Client: The target is a Crp/Fnr family transcriptional regulator, possibly just one domain of it, and the site mixes greasy side chains with acidic and basic ones. How can a small binder cover the nonpolar parts while satisfying the polar groups among them?

The target sequence is: MEKISVKKGVVLQRKGDINSRVYFVESGLLRSYTIDEKGKEHIYMFGPEGWLVADSCEPNAPCQLFIDAIEDTTINVVSKEDLLKEGPDINALLRRIDTMQTRIIMLMSSNAKERYEHFIKTYPNIIQRVPLKMVASYLGITPEALSRVRHEISQKN

The starting minibinder, 64 residues long, is: SAAELFREAMRLSEEEKDPKRAAEVAKRFLEALEENPESLKVPYFARYIEKFIKEMEEEARRSQ

The predicted pose of the binder on its target:
Amino acid sequence: MEKISVKKGVVLQRKGDINSRVYFVESGLLRSYTIDEKGKEHIYMFGPEGWLVADSCEPNAPCQLFIDAIEDTTINVVSKEDLLKEGPDINALLRRIDTMQTRIIMLMSSNAKERYEHFIKTYPNIIQRVPLKMVASYLGITPEALSRVRHEISQKN
Amino acid sequence: SAAELFREAMRLSEEEKDPKRAAEVAKRFLEALEENPESLKVPYFARYIEKFIKEMEEEARRSQ
Repeated sequence: MEKISVKKGVVLQRKGDINSRVYFVESGLLRSYTIDEKGKEHIYMFGPEGWLVADSCEPNAPCQLFIDAIEDTTINVVSKEDLLKEGPDINALLRRIDTMQTRIIMLMSSNAKERYEHFIKTYPNIIQRVPLKMVASYLGITPEALSRVRHEISQKN
Repeated sequence: SAAELFREAMRLSEEEKDPKRAAEVAKRFLEALEENPESLKVPYFARYIEKFIKEMEEEARRSQ
């Protein structure tokens, strides 16, 4: 396992890379995202402290996600080959599939307030660390809709 | 936090050369890791950490 420190804005992985790796975040913040044909970024996930960030592809397959640092970040880098030697914990894999299904259902049918509440539950400590437009991208809503929801919630408290 | 437990386990193993305590802290990290269901690689990383724990426990026995 290799420890690396990177500056804010450093790209760790680009779409199409072979032998993509797994990143454990000790300090800082990563994101993973895609870029569409119009050049627009679509956020897949954030990786705050204690998270693993990676593409799901097999070691020799081209990855689908960019990964970069939103803050100065210290990571531990693990090869997918080393991880795959141990095989998966089946129960943990089932829990992760359920989490992915929940996110898909949210993106299909939840309103902006429900999506924001899901975000705060998932990432309780990063709303003030990222630009609002990145959070809106993650939630599949406009920055304006997200701003309205945040305003409404802050006034009710 | 999970990140703090991970750093401490690595420090105990690599810097202090204390495999018994490194294994103890890594077990706590594994418990904390399982509380993070949104991570993409938890199922494989948990097994990787279990292997690390076994290696540290074996190393600790050889040092006794």

Consultant: It starts with its first and third helices and the loop preceding the third against the target, plus a little of the second helix. All structures and changes in binding discussed here come from computation, not experiment. Each mutant is compared with the baseline, the best design up to that point.

Client: What about L40W/F45I? Binder L40, in the loop, touches the target's Y44 and M45, and its backbone hydrogen-bonds to R96. F45, in the third helix, rests on target M1, F24 and L52.

Consultant: Predicted binding is greatly reduced, and no reliable pose emerges. Tryptophan may be too bulky, or isoleucine may cover the nonpolar patch poorly, but the two effects can't be separated.

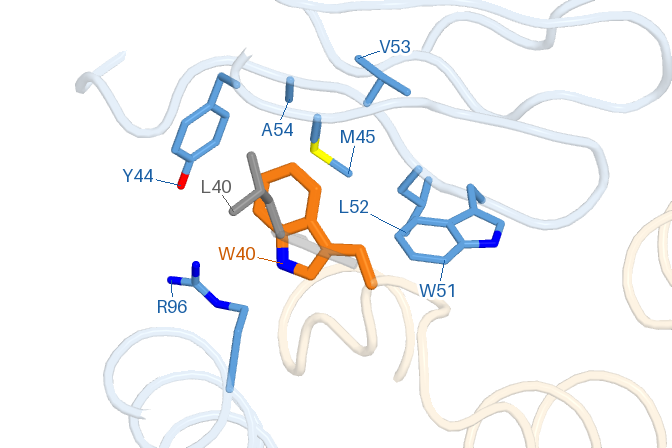
L40W, overlaid on the earlier pose near target Y44, M45 and R96, with the old side chain gray, the new one orange and target residues blue. The close-ups each come from a single predicted structure, whose polar contacts are dashed; a bond that most other predictions lack is treated as absent in the text.

Client: And E38R? That loop glutamate lies against target W51, T99 and T122.

Consultant: The mutant is predicted to bind far more weakly, with no trustworthy placement on the target. Perhaps a long, positive side chain fits badly so near the target's R96. The starting design stays the baseline.

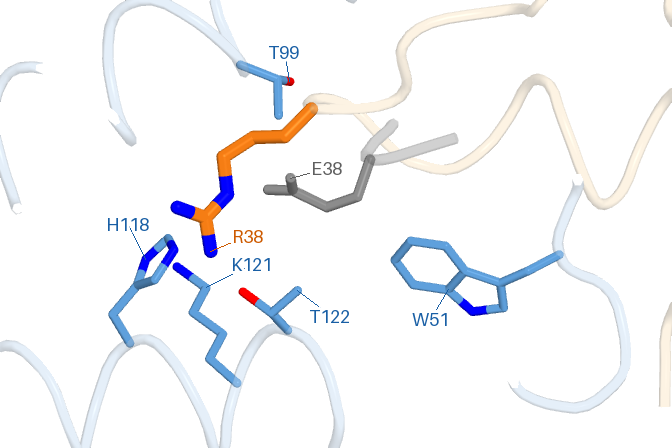
E38R, overlaid on the earlier pose, with target W51, T99, K121 and T122.

Client: F29Y adds only a hydroxyl. The phenylalanine, in the second helix, meets target F24.

Consultant: Predicted binding is sharply reduced, again without a dependable pose. Burying a hydroxyl with no partner is costly, which could be the cause, though there are no contacts to check that against.

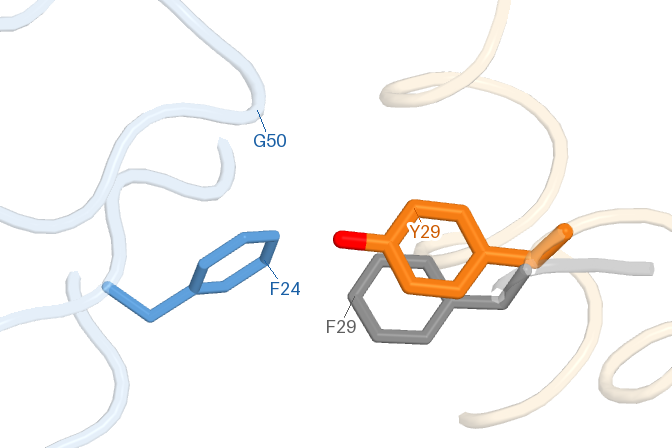
F29Y with target F24 and G50.

Client: How does P37L/P43M fare? Loop residue P37 only grazes target R96 and T99. P43, in the third helix, sits against target A92, L93 and R96 and shares a backbone hydrogen bond with D89.

Consultant: It is predicted to bind much more weakly, and its position is uncertain. Removing two prolines may loosen the backbone, or the larger side chains may crowd the target. Neither swap can be singled out.

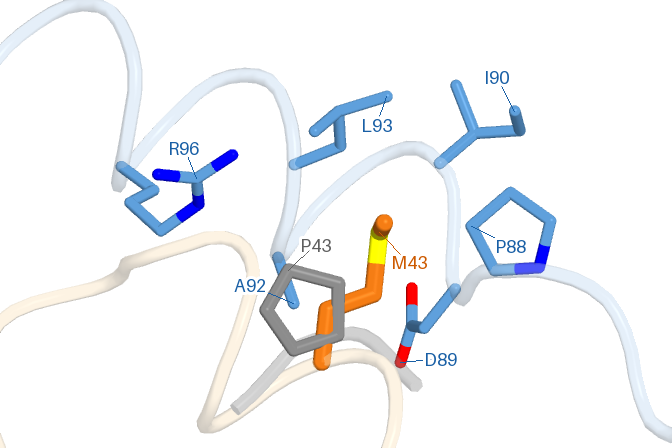
P43M, overlaid on the earlier pose, with target D89, A92, L93 and R96.

Client: What of E38N/L40Q? E38 still lies on target W51, T99 and T122, and L40 on target Y44 and M45, with its backbone bonded to R96.

Consultant: Predicted binding is improved, and this becomes the baseline. N38 keeps its three neighbors, and its backbone now bonds to R96. Q40 touches M45, pairs backbone to backbone with target L52, and bonds through its side chain to the backbone of A54. Binder K41 loses touch with L52. The neutral amides probably help the loop meet exposed polar groups, but the credit belongs to the pair.

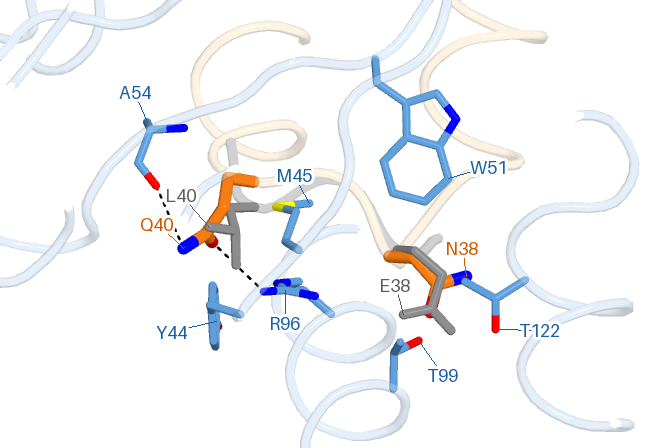
E38N/L40Q with target M45, W51, A54, R96, T99 and T122.

Client: Take the binder's Y44E. That third-helix tyrosine lies over target L84, G87 and P88.

Consultant: This mutant is predicted to bind more weakly. Glutamate reaches the same residues and L83 too, but a charge likely suits this nonpolar surface less than a ring does. In the binder's loop, N36 leaves W51, and N38 loses T99 and its bond to R96, although V42 gains target L52.

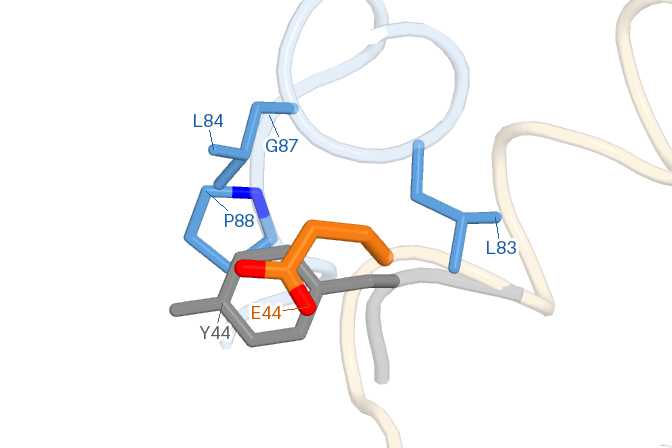
Binder Y44E with target L83, L84, G87 and P88.

Client: And K41N, in the loop, where lysine now touches just target V22?

Consultant: Predicted binding is improved, so N41 joins the baseline. It also touches V22, while binder Q40 gains target V53. These contacts explain little. Shedding a positive charge may help, since K41 lay near target K80 in the starting design.

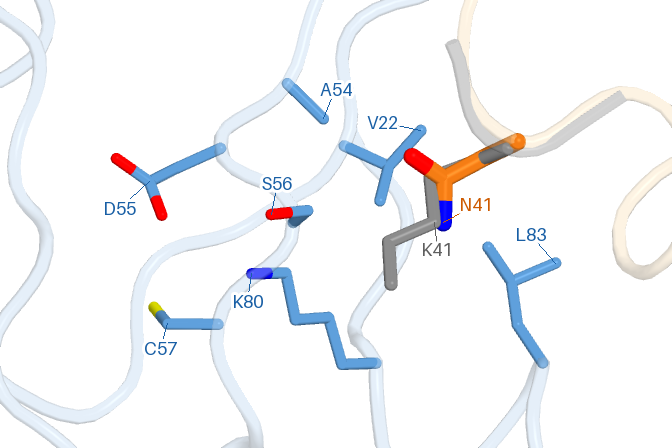
K41N with target V22, A54 and K80.

Client: What happens with E34Y? The glutamate, in the second helix, sits close to target D89.

Consultant: The mutant is predicted to bind more tightly and becomes the baseline. Y34 hydrogen-bonds to D89 and lies against both D89 and A92, while binder F45 gives up a contact with target L83. The likely benefit is that repulsion between two acids gives way to a hydrogen bond and some packing.

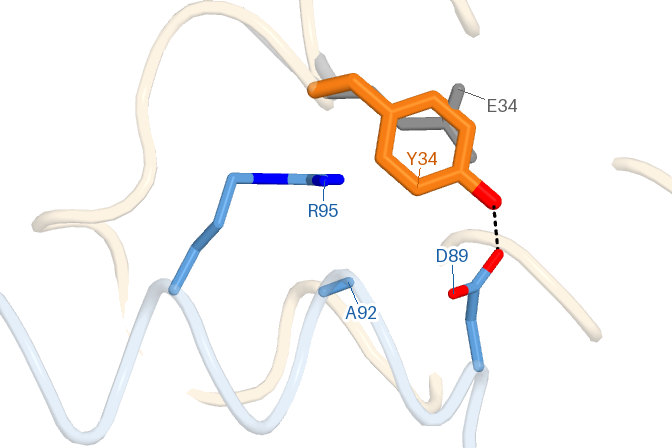
E34Y with target D89, A92 and R95.

Client: How about Q40F? In this baseline, Q40 touches target M45, V53 and A54, pairs with the L52 backbone and hydrogen-bonds to R96.

Consultant: Predicted binding is reduced. The ring keeps the packing and backbone pairing and even reaches target D55 and S56, but it can't make the bond to R96. Binder P37 also loses a backbone bond to T99. Polar bonding seems to be worth more here than extra covered surface.

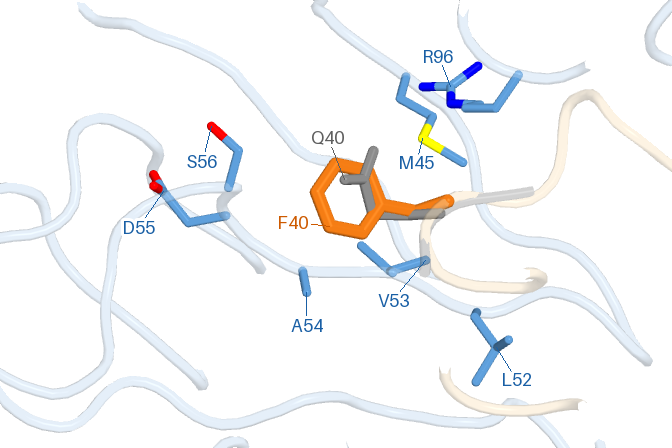
Q40F with target M45, V53, A54, D55, S56 and R96.

Client: Consider P37W. The loop proline now rests on target R95 and T99, with its backbone bonded to T99.

Consultant: There is a large reduction in predicted binding. Tryptophan touches both residues, but the backbone bond is gone. Binder N38 also leaves T99, S39 leaves W51, and Y34 trades its packing on D89 for R95. That suggests the bulky ring displaces the loop.

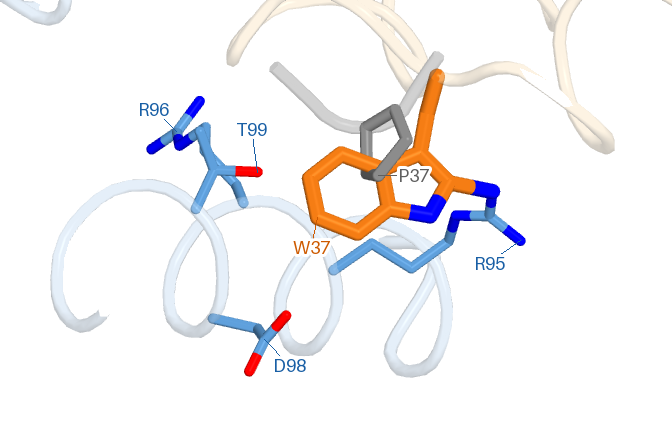
P37W with target R95, R96 and T99.

Client: And P43L? The proline is nestled against target P88, A92 and L93, with its backbone bond to D89.

Consultant: It is predicted to bind far more weakly. Leucine meets the same three residues but loses the D89 bond. Binder Y34 slips off A92, R47 leaves P88, and P37 loses its bond to T99. The larger side chain probably props the helix away from the target.

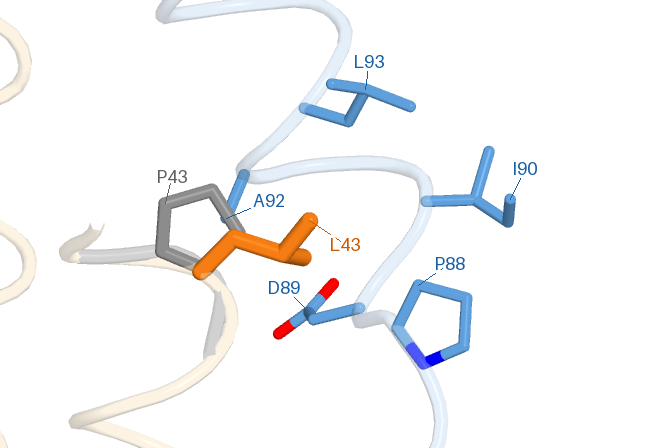
P43L with target P88, D89, A92 and L93.

Client: What does P43G do, replacing that same proline and its contacts?

Consultant: Predicted binding is essentially unchanged, and the baseline keeps proline. Glycine gives up the packing but preserves the D89 bond, and binder Y44 picks up target L83 and L93, which may compensate. Set beside leucine, this implies that a close backbone approach matters more than the proline ring.

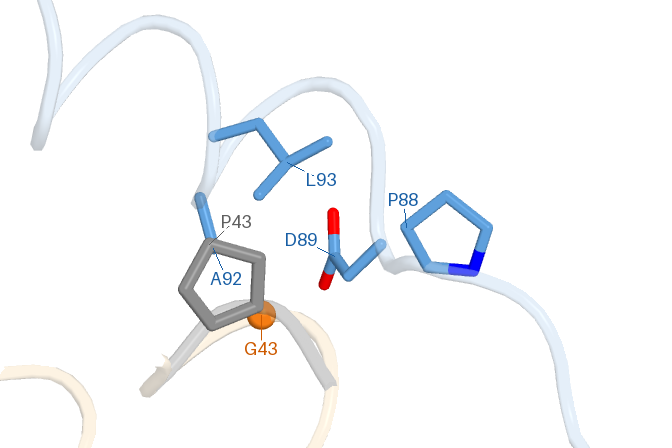
P43G with target P88, D89, A92 and L93.

Client: Over in the first helix, F6 touches target M1, F24, E26 and N76. What about F6M?

Consultant: Predicted binding stays about level, so F6 remains. Methionine keeps all those neighbors except E26. A flexible nonpolar chain apparently covers this patch about as well as a ring.

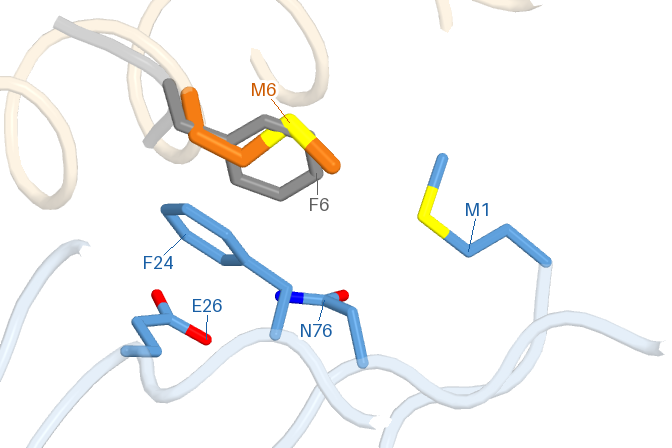
F6M with target M1, F24, E26 and N76.

Client: What about P37R, where proline has its packing on target R95 and T99 and its backbone bond to T99?

Consultant: The arginine mutant is predicted to bind more weakly. It touches R95, bringing like charges together, and its backbone bonds to R96 instead of T99. Binder N38 loses T99, and P43 loses P88. Repulsion and a shifted loop may both contribute.

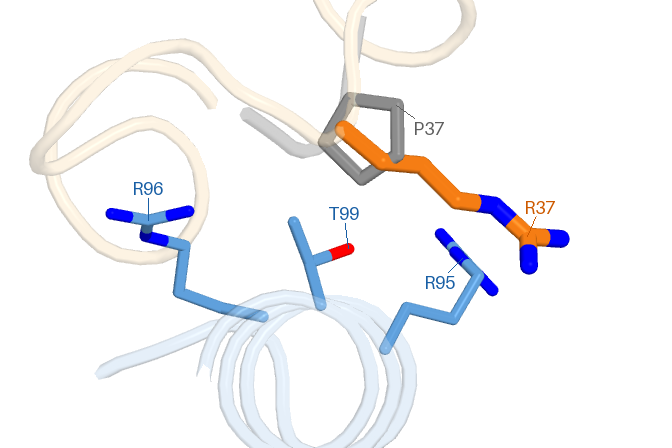
P37R with target R95, R96 and T99.

Client: And P37S, with a small, neutral side chain in that same spot beside target R95 and T99?

Consultant: Predicted binding is reduced. Serine touches R95 and makes its own hydrogen bond to T99, but the backbone bond and the packing on T99 are lost. Bulk and charge therefore can't be the whole story, and proline's rigidity probably holds the loop in shape.

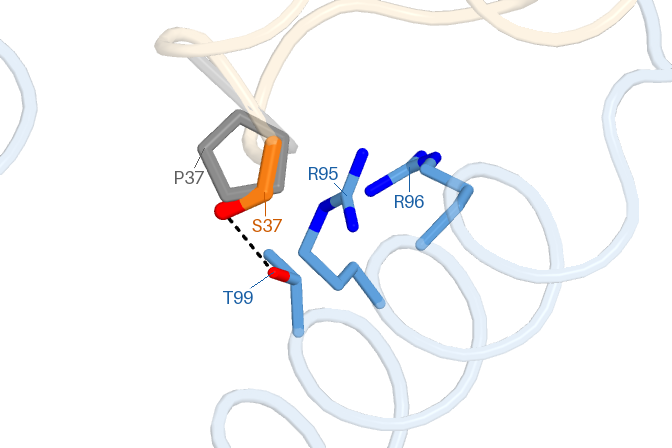
P37S with target R95, R96 and T99.

Client: How does P37Q/Y48T do? P37 has those R95 and T99 contacts, and Y48, in the third helix, spans target M1, V78 and L83.

Consultant: Predicted binding is greatly reduced. Q37 keeps only R95, and T48 only M1. Binder Q40 also leaves V53, and P43 leaves P88. Threonine looks too short to span the patch, but the proline is gone too, so the loss can't be apportioned.

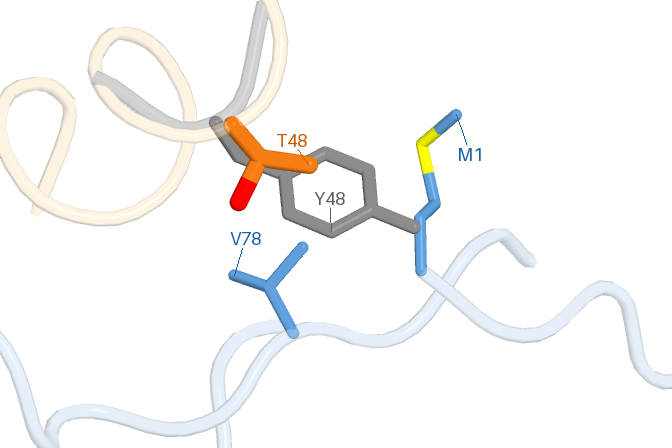
Y48T, with the old binder overlaid on the new pose, beside target M1 and V78.

Client: Which design comes out best overall?

Consultant: The one carrying E34Y/E38N/L40Q/K41N. It is predicted to bind far more tightly than the start, and its modelled interface is confident.

Its sequence is: SAAELFREAMRLSEEEKDPKRAAEVAKRFLEALYENPNSQNVPYFARYIEKFIKEMEEEARRSQ

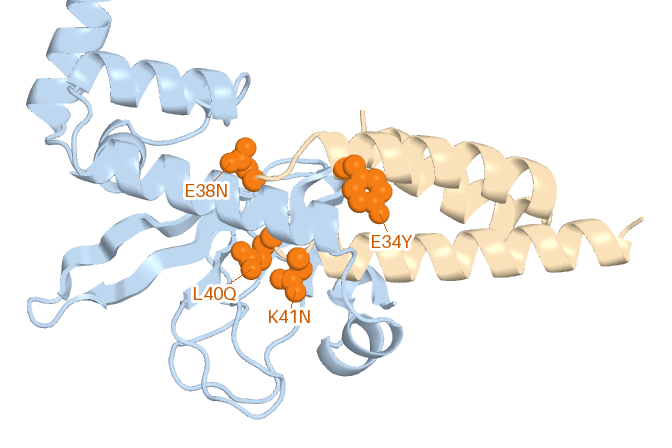
The final complex, with the target pale blue, the binder pale orange and the side chains that differ from the start as orange spheres.

Client: So what does this target want from a binder?

Consultant: The predictions favor a well-shaped, neutral, hydrogen-bonding loop flanked by nonpolar packing. In the loop, that means proline at 37 against target R95 and T99, and amides at 38, 40 and 41, with Q40 bonding to R96 and pairing with the L52 backbone. Target D89 is best met by tyrosine at binder position 34 and by a compact residue at 43, proline or glycine, that lets the backbones bond.

Binder F6, F29 and F45 cover the patch around target F24, with methionine tolerated at 6, while binder Y44 and Y48 cover the surface near L83 and L84. F45 and Y48 are only ever changed alongside another residue, so their individual importance is less certain.

The predictions disfavor replacing P37, bulk at 43, a ring in place of Q40, a hydroxyl on F29, an acid at 34 or 44, and a positive charge at 37, 38 or 41.